Biochemist: The target is large ribosomal subunit protein uL18: MSIGKNVARLRRAKSTRVHIRKLGVPRLSVLRTGRHLYAQIFTADGSKVIAAANTLQSQVKDGLKNGKNSLAATKVGKLIAERAKAVGVDRIAFDRSGYLYHGRIKILADAARDAGLKF

The starting binder is: SDEELEDLEELMRAIKQQYPGPEGRTEGVEMLETYRESVEDKEAADRVIERLKEFYQREKEKAEQQ

Here is the predicted structure of the unmutated complex.
């Protein structure tokens, strides 16, 4: 990722984060690295992670060569939704962290919605 | 393992970019501590977490000098 594109993404991510904090609901945040996809739900004030899922976890990585592919995104989305419901959370704000809404980000979001998260 | 350490360091770098100022410490450190649970080498994870805390301490000191 070029420096210019990453700066634009980070600028969008900050703006989105500020806006979502005003909504007063838990925030599903995503983060991509070279090999992995990370999803976490923060409390509305950002002080705690109340549910998390990522491609490092054995439940997601079994049978996968790379944690970023479409299947991994689906598994992370399903898992974060299941874990959220287990702690009594079903309504969240989806924070794309400045990523565009397509590819693996969209796949994760679709899987999370299919598994019962409302956003 | 060497792969786990590389993953944690890459994640730390991504966190520092996403949450660059001292106000990001809470979300950034909490995220990395949560992912400590996903790796086998807890000592390596703790070293990376400590480096992230040191980063935020220096960011706090820079903000206080202004």
């Amino acid at each position: 990722m070029s420096i210019g594109k990453n700066v634009a993404r980070l600028r969008r991510a900050k703006s989105t984060r500020v806006h979502i904090r005003k909504l007063g609901v838990p925030r599903l945040s995503v983060l991509r690295t070279g090999r992995h996809l990370y999803a976490q739900i923060f409390t509305a004030d950002g002080s705690k992670v109340i549910a998390a899922a990522n491609t490092l976890q054995s439940q997601v990585k079994d049978g996968l060569k790379n944690g970023k592919n479409s299947l991994a995104a689906t598994k992370v989305g399903k898992l974060i939704a299941e874990r959220a419901k287990a702690v009594g959370v079903d309504r969240i704000a989806f924070d794309r962290s400045g990523y565009l809404y397509h590819g693996r980000i969209k796949i994760l979001a679709d899987a999370a919605r299919d598994a019962g998260l409302k956003f | 393992s060497d792969e786990e350490l590389e993953d944690l360091e890459e994640l730390m770098r991504a966190i520092k970019q996403q949450y660059p100022g001292p106000e990001g410490r809470t979300e950034g450190v909490e995220m990395l501590e949560t992912y400590r649970e996903s790796v086998e080498d807890k000592e390596a994870a703790d070293r990376v977490i400590e480096r992230l805390k040191e980063f935020y301490q220096r960011e706090k000191e820079k903000a206080e000098q202004q």

Structural biologist: All structures and binding outcomes here are computed rather than measured.

Biochemist: What does Asp7Trp+Ser38His do to the binder?

Structural biologist: In helix 1, Asp7 forms a salt bridge with target Arg35, hydrogen-bonds to His36 and touches Leu56. In helix 2, Ser38 contacts target Asn54 and Leu56. The predicted effect is strongly negative. Trp7 lies against target Tyr38 and Leu56, and His38 bonds to Gln57, probably poor compensation for the lost polar contacts.

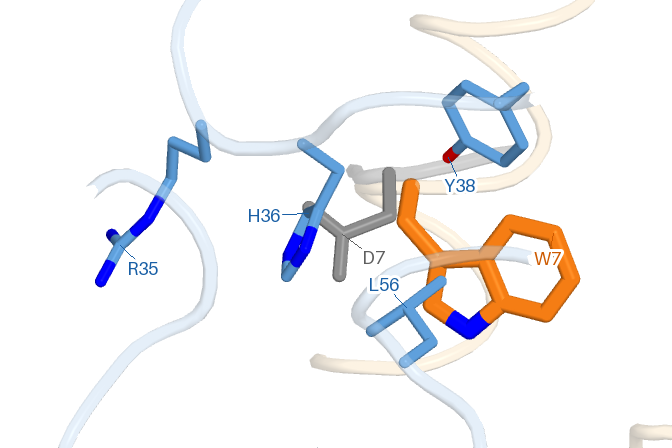
Asp7Trp near target Arg35, His36, Tyr38 and Leu56, with the old side chain gray, the new orange and the target blue. Throughout, dashed lines are the polar contacts of just the one model drawn; only those that persist from model to model count as bonds in the text.

Biochemist: And Glu3Lys+Glu6Asp+Glu27Pro?

Structural biologist: Binder Glu3 pairs with target Arg35, Glu6 has no steady partner, and Glu27 pairs with target Arg21 and Arg27. This design is predicted to weaken binding severely. No reliable pose emerges, so I can only suspect the loss of acids facing those arginines.

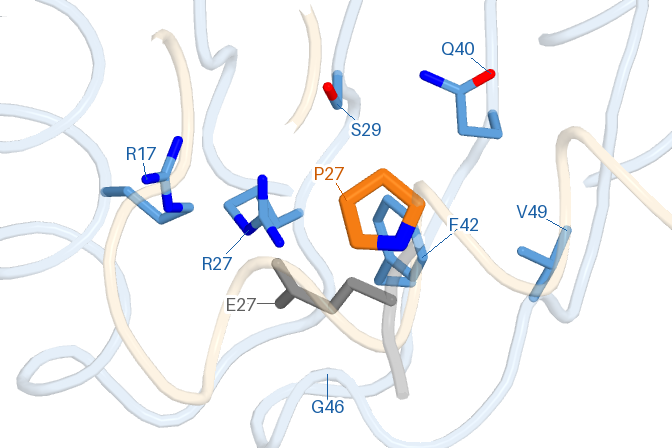
Glu27Pro overlaid near target Arg27, Phe42 and Gly46.

Biochemist: What about Tyr35Ile?

Structural biologist: Tyr35, in helix 2, rests on target Tyr38, Ala52 and Asn54 and hydrogen-bonds to Ala39 and Gln40. The mutation is predicted to be helpful, giving a new parent sequence. Ile35 touches only target Tyr38, which binder Met31 now reaches too. A compact side chain may let the helix settle better against that ring.

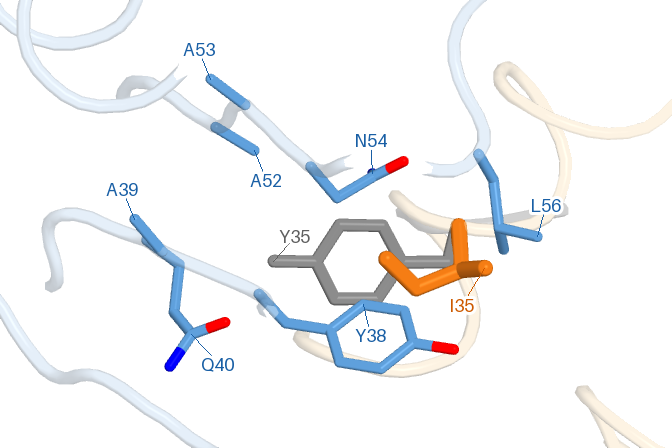
Tyr35Ile beside target Tyr38, Gln40 and Asn54.

Biochemist: Suppose we add Glu3Asp+Glu27Pro?

Structural biologist: Both binder glutamates form salt bridges, Glu3 with target Arg35 and Glu27 with Arg21 and Arg27. The predicted effect is negative. Asp3 still touches Arg35 and Pro27 meets target Gln40 and Phe42, but the bridges disappear. Proline may also strain helix 2.

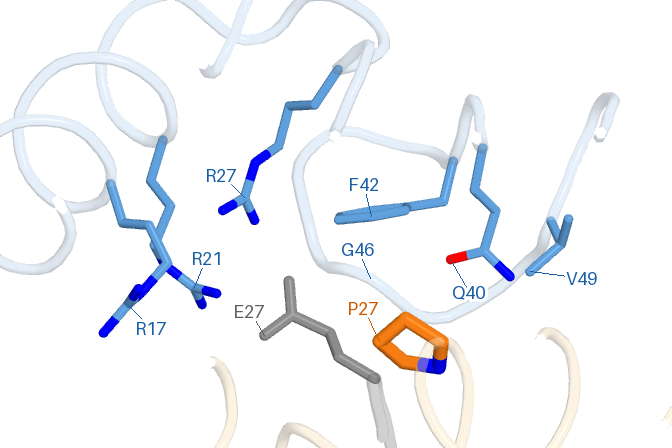
Glu27Pro near target Arg21, Arg27 and Phe42.

Biochemist: How does Gln18Lys+Ile35Phe fare?

Structural biologist: Binder Gln18 hydrogen-bonds to target Arg9, Arg17 and Ser97 and touches Leu31, while Ile35 sits on target Tyr38. The pair is predicted to be very harmful. Lys18 gains a salt bridge to target Asp95 and Phe35 reaches Leu56, yet contacts with the target's Arg17 and Arg21 vanish. An aromatic ring may fit poorly at 35, though neither mutation is isolated.

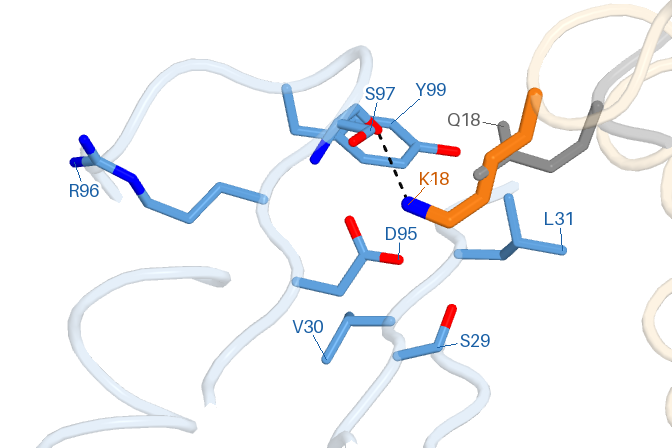
Gln18Lys near target Leu31, Asp95 and Ser97.

Biochemist: And Gln18Thr+Glu30Gln+Ile35Val?

Structural biologist: Gln18 and Ile35 start with those same partners, and binder Glu30 contacts target Lys48 and Val49. These mutations are predicted to be harmless but no improvement, so the parent sequence stays. Thr18 keeps most of its partners, Gln30 adds a bond to target Ser47's backbone, and Val35 still touches Tyr38. Valine's branched shape plausibly stands in for isoleucine.

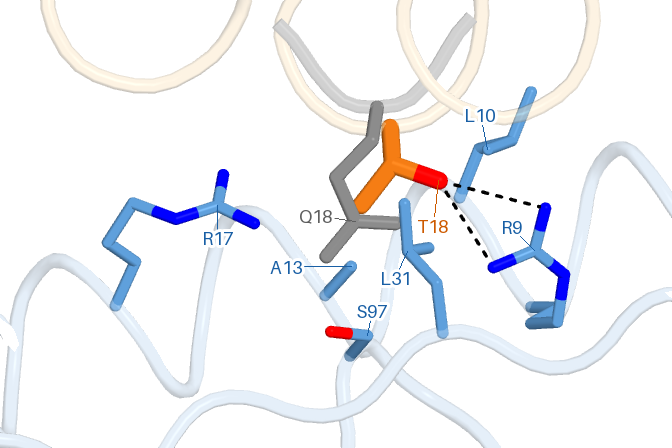
Gln18Thr among target Arg9, Arg17 and Leu31.

Biochemist: What happens with Glu10Val+Leu11Val+Glu27Tyr?

Structural biologist: Binder Glu10 touches target Thr33 and bonds to Gly34's backbone, Leu11 leans on target Tyr38, and Glu27 has its two arginine partners. The predicted effect is heavily negative. The binder shifts, and although the new side chains touch target Thr33, Tyr38 and Phe42, the hydrogen bond and both bridges go. Those polar contacts may help position it.

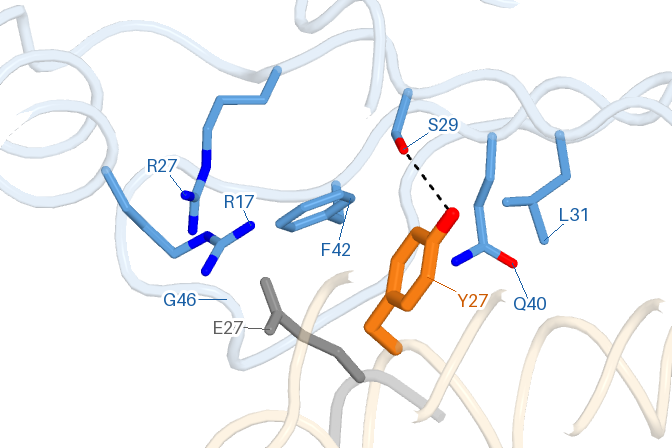
Glu27Tyr near target Arg27 and Phe42.

Biochemist: And Tyr19Met?

Structural biologist: Tyr19, in the binder's loop, lies against target Arg17. The mutation is predicted to weaken binding. Met19 only grazes that arginine, perhaps because a flexible chain offers it less surface than a ring.

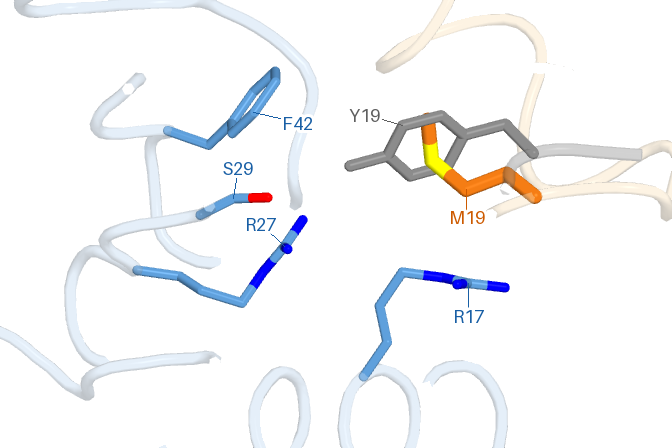
Tyr19Met beside target Arg17.

Biochemist: What about Glu6Asn+Leu11Gln?

Structural biologist: In this parent sequence Glu6 pairs with target Arg35, and Leu11 touches target Tyr38. The design is predicted to be very harmful. Asn6 has no steady partner, and binder Asp7 also loses its bridge to Arg35. Gln11 hydrogen-bonds to Tyr38 and reaches target Leu31 and Thr33, but an amide probably suits this hydrophobic patch poorly.

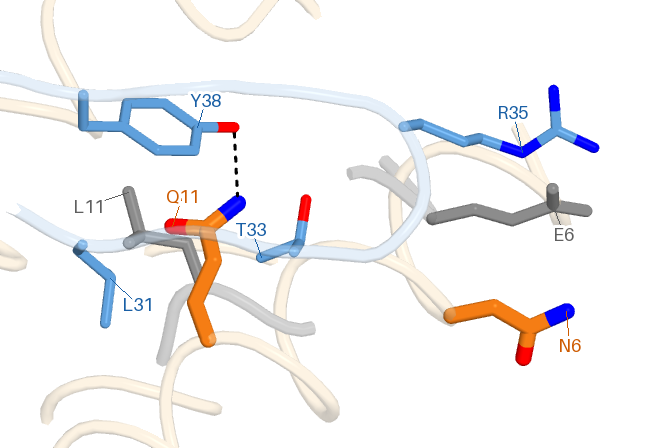
Leu11Gln and Glu6Asn near target Leu31, Thr33, Arg35 and Tyr38.

Biochemist: How about Ile35Met?

Structural biologist: Ile35's only partner is target Tyr38. The predicted effect is negative. Met35 reaches target Leu56 as well, but binder Met31 leaves Tyr38 and Glu3 loses its salt bridge. The site seems to prefer a short, branched shape to extra reach.

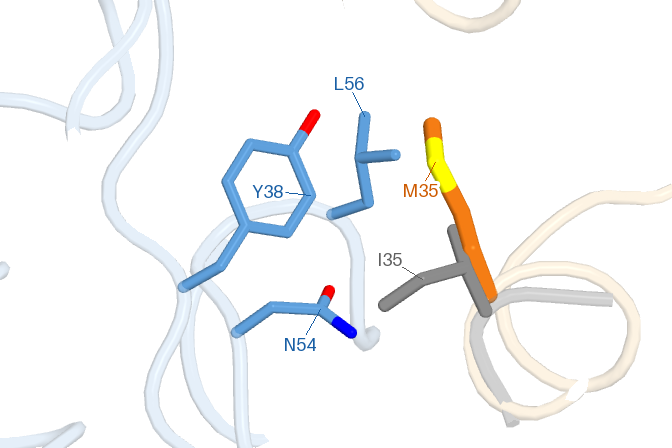
Ile35Met near target Tyr38 and Leu56.

Biochemist: And Asp7Glu+Glu10Leu+Ser38Ile?

Structural biologist: Binder Asp7 holds target Arg35 and His36, Glu10 bonds to Gly34, and Ser38 bonds to Asn54 and Gln57. The combination is predicted to weaken binding greatly. The binder docks differently, with Glu7 at target Arg9, Leu10 at Phe42 and Ile38 at Thr33. Changing so many polar anchors together probably undoes the original placement.

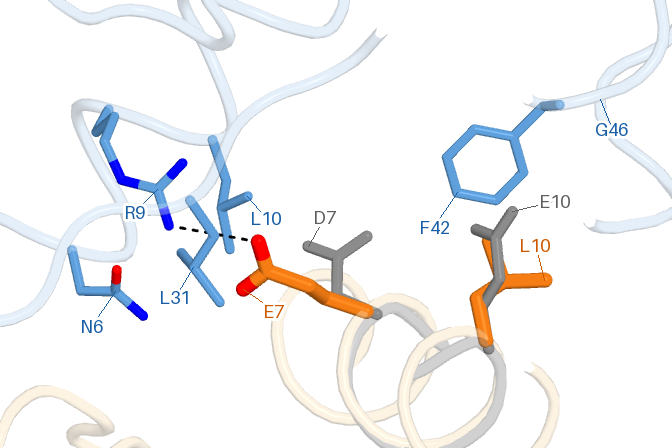
Asp7Glu and Glu10Leu, with the binders superimposed, near target Arg9, Leu10 and Phe42.

Biochemist: What does Met31Trp+Ser38Asp do?

Structural biologist: Binder Met31 touches target Leu31, Tyr38 and Gln40, while Ser38 contacts Asn54, Leu56 and Gln57. The predicted effect is positive, and both mutations enter the parent sequence. Trp31 spreads over the target's strands, adding Ser29, Val30, Ala39 and Phe42, and Asp38 preserves the hydrogen bonds. The broad ring probably fills this surface better, although the aspartate may contribute too.

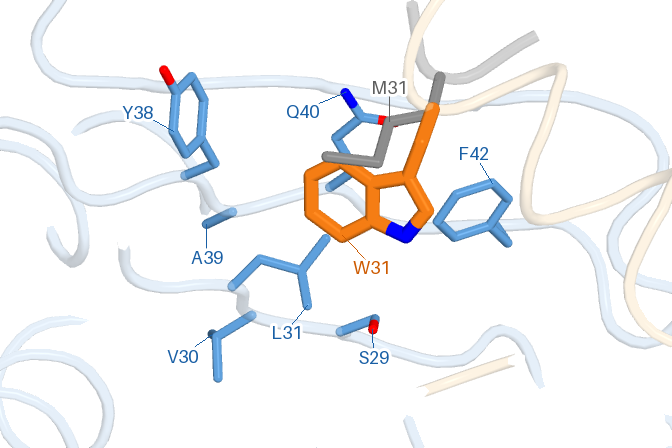
Met31Trp against target Ser29, Leu31, Tyr38, Gln40 and Phe42.

Biochemist: And Gln17Met?

Structural biologist: Binder Gln17 just brushes target Leu10. Predicted binding is essentially unchanged, so glutamine stays. Met17 rests on target Asn6 and Leu10, apparently too peripheral a contact to matter.

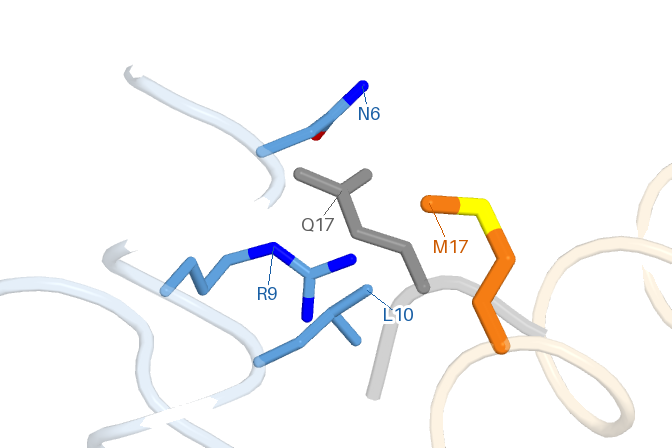
Gln17Met near target Asn6 and Leu10.

Biochemist: What about Ile15Thr?

Structural biologist: Ile15, in helix 1, makes marginal contact with target Leu31. The mutation is predicted to be harmful. Thr15 is equally marginal, so direct contact doesn't explain it. Binder Thr26, Glu30 and Thr34 lose contacts, suggesting that isoleucine helps hold helix 2 in place.

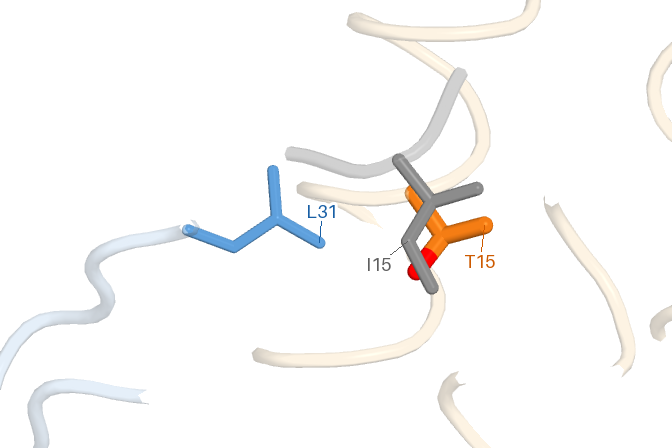
Ile15Thr beside target Leu31.

Biochemist: How does Gln18Lys+Tyr19His+Glu27Gln fare?

Structural biologist: Binder Gln18 now touches target Ser97, Tyr19 skims Ser29, and Glu27 pairs with Arg27 while resting on Phe42 and Gly46. The design is predicted to strengthen binding and becomes the parent sequence. Lys18 lies on target Leu31 and bonds to Ser97's backbone, His19 has no steady partner, and Gln27 keeps the packing without the bridge. Lysine's reach may help, but credit cannot be assigned. That bridge, at least, looks dispensable here.

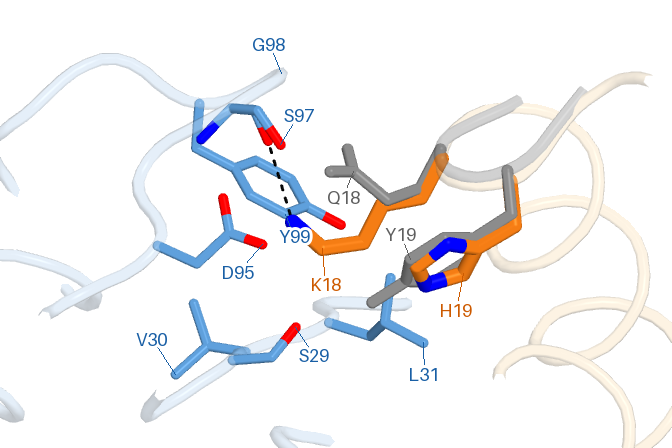
Gln18Lys and Tyr19His near target Ser29, Leu31 and Ser97.

Biochemist: And Leu11Gln alone?

Structural biologist: Binder Leu11 sits against target Leu31 and Tyr38. The predicted effect is negative. Gln11 bonds instead to target Arg9, Arg32 and Tyr99 as the binder shifts, breaking the bridges to Arg35. Leucine probably anchors helix 1 on the hydrophobic patch.

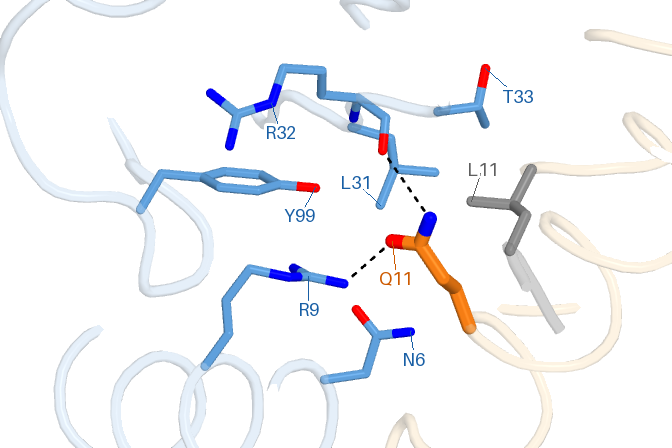
Leu11Gln, with the binders superimposed, near target Arg9, Leu31, Arg32 and Tyr99.

Biochemist: What about Leu11Arg?

Structural biologist: It replaces the same contact with target Leu31 and Tyr38, and is predicted to be severely harmful. No dependable pose is found. A positive charge is probably hard to bury there, especially on an arginine-rich target.

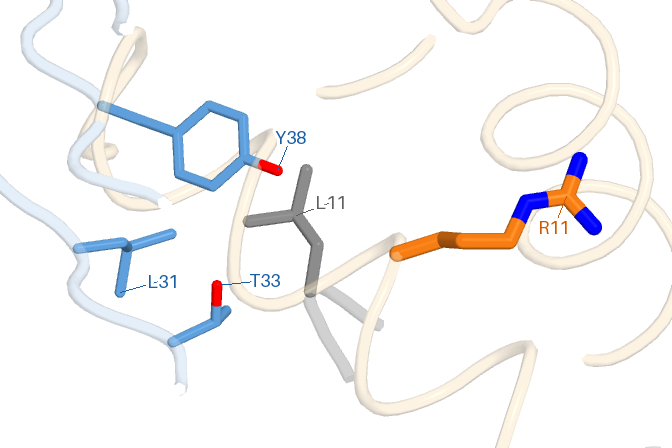
Leu11Arg overlaid near target Leu31, Thr33 and Tyr38.

Biochemist: And Asp7Ser+Lys18Phe+Gln27Ser?

Structural biologist: Binder Asp7 grips target Arg35 and His36, Lys18 contacts Leu31 and Ser97, and Gln27 covers Phe42 and Gly46. These mutations are predicted to weaken binding sharply. Phe18 finds target Ala13 and Arg17, and Ser27 bonds to Gly46's backbone, but Ser7 scarcely reaches its neighbors. Losing the aspartate is a plausible cause, though it is never changed alone.

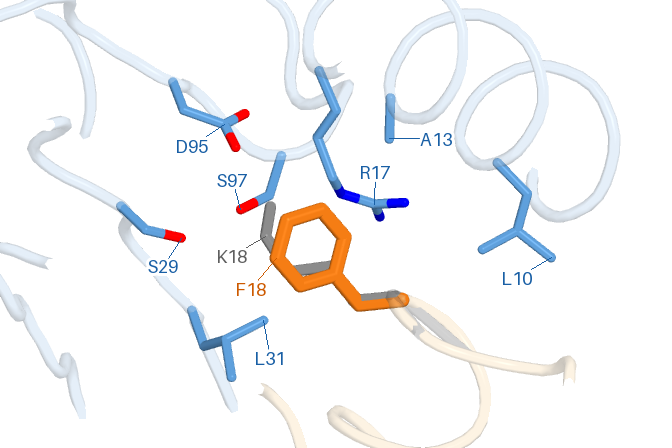
Lys18Phe, with the binders superimposed, near target Ala13, Arg17, Leu31 and Ser97.

Biochemist: Which design is best overall?

Structural biologist: The one with Gln18Lys+Tyr19His+Glu27Gln+Met31Trp+Tyr35Ile+Ser38Asp, predicted to bind far better than the starting binder, with a confidently modelled interface: SDEELEDLEELMRAIKQKHPGPEGRTQGVEWLETIREDVEDKEAADRVIERLKEFYQREKEKAEQQ

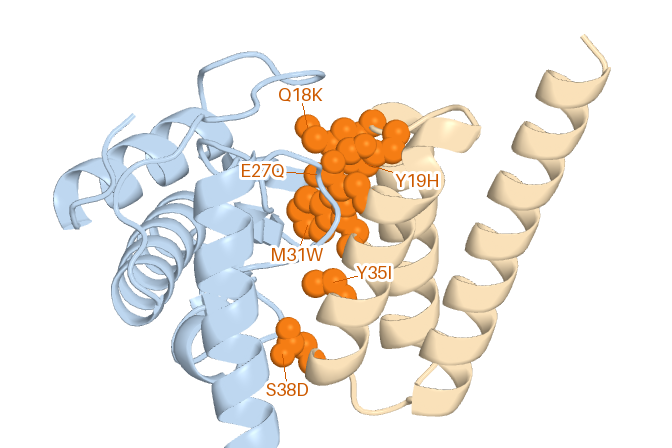
The final complex, with the target pale blue, the binder pale orange and side chains that differ from the start as orange spheres.

Biochemist: What does this target want from a binder?

Structural biologist: The predictions favor a hydrophobic center on the target's strands around Leu31, Tyr38 and Phe42. The binder supplies leucine at 11, a broad tryptophan at 31 and a compact, branched residue at 35, apparently supported by Ile15.

Around it they favor polar anchors: binder Glu6 and Asp7 at target Arg35 and His36, Glu10 at Gly34's backbone, and a small hydrogen-bonding residue at 38 facing Asn54 and Gln57. Binder Lys18 by target Ser97 and Gln27 over Phe42 fit too, though this evidence comes from combined mutations.

They disfavor polar or charged residues at binder position 11, threonine at 15, and long or aromatic side chains at 35. Designs with proline at 27, or that strip the acids facing target Arg35, also fare poorly. Extra contacts alone do not ensure better predicted binding, especially when those anchors are lost.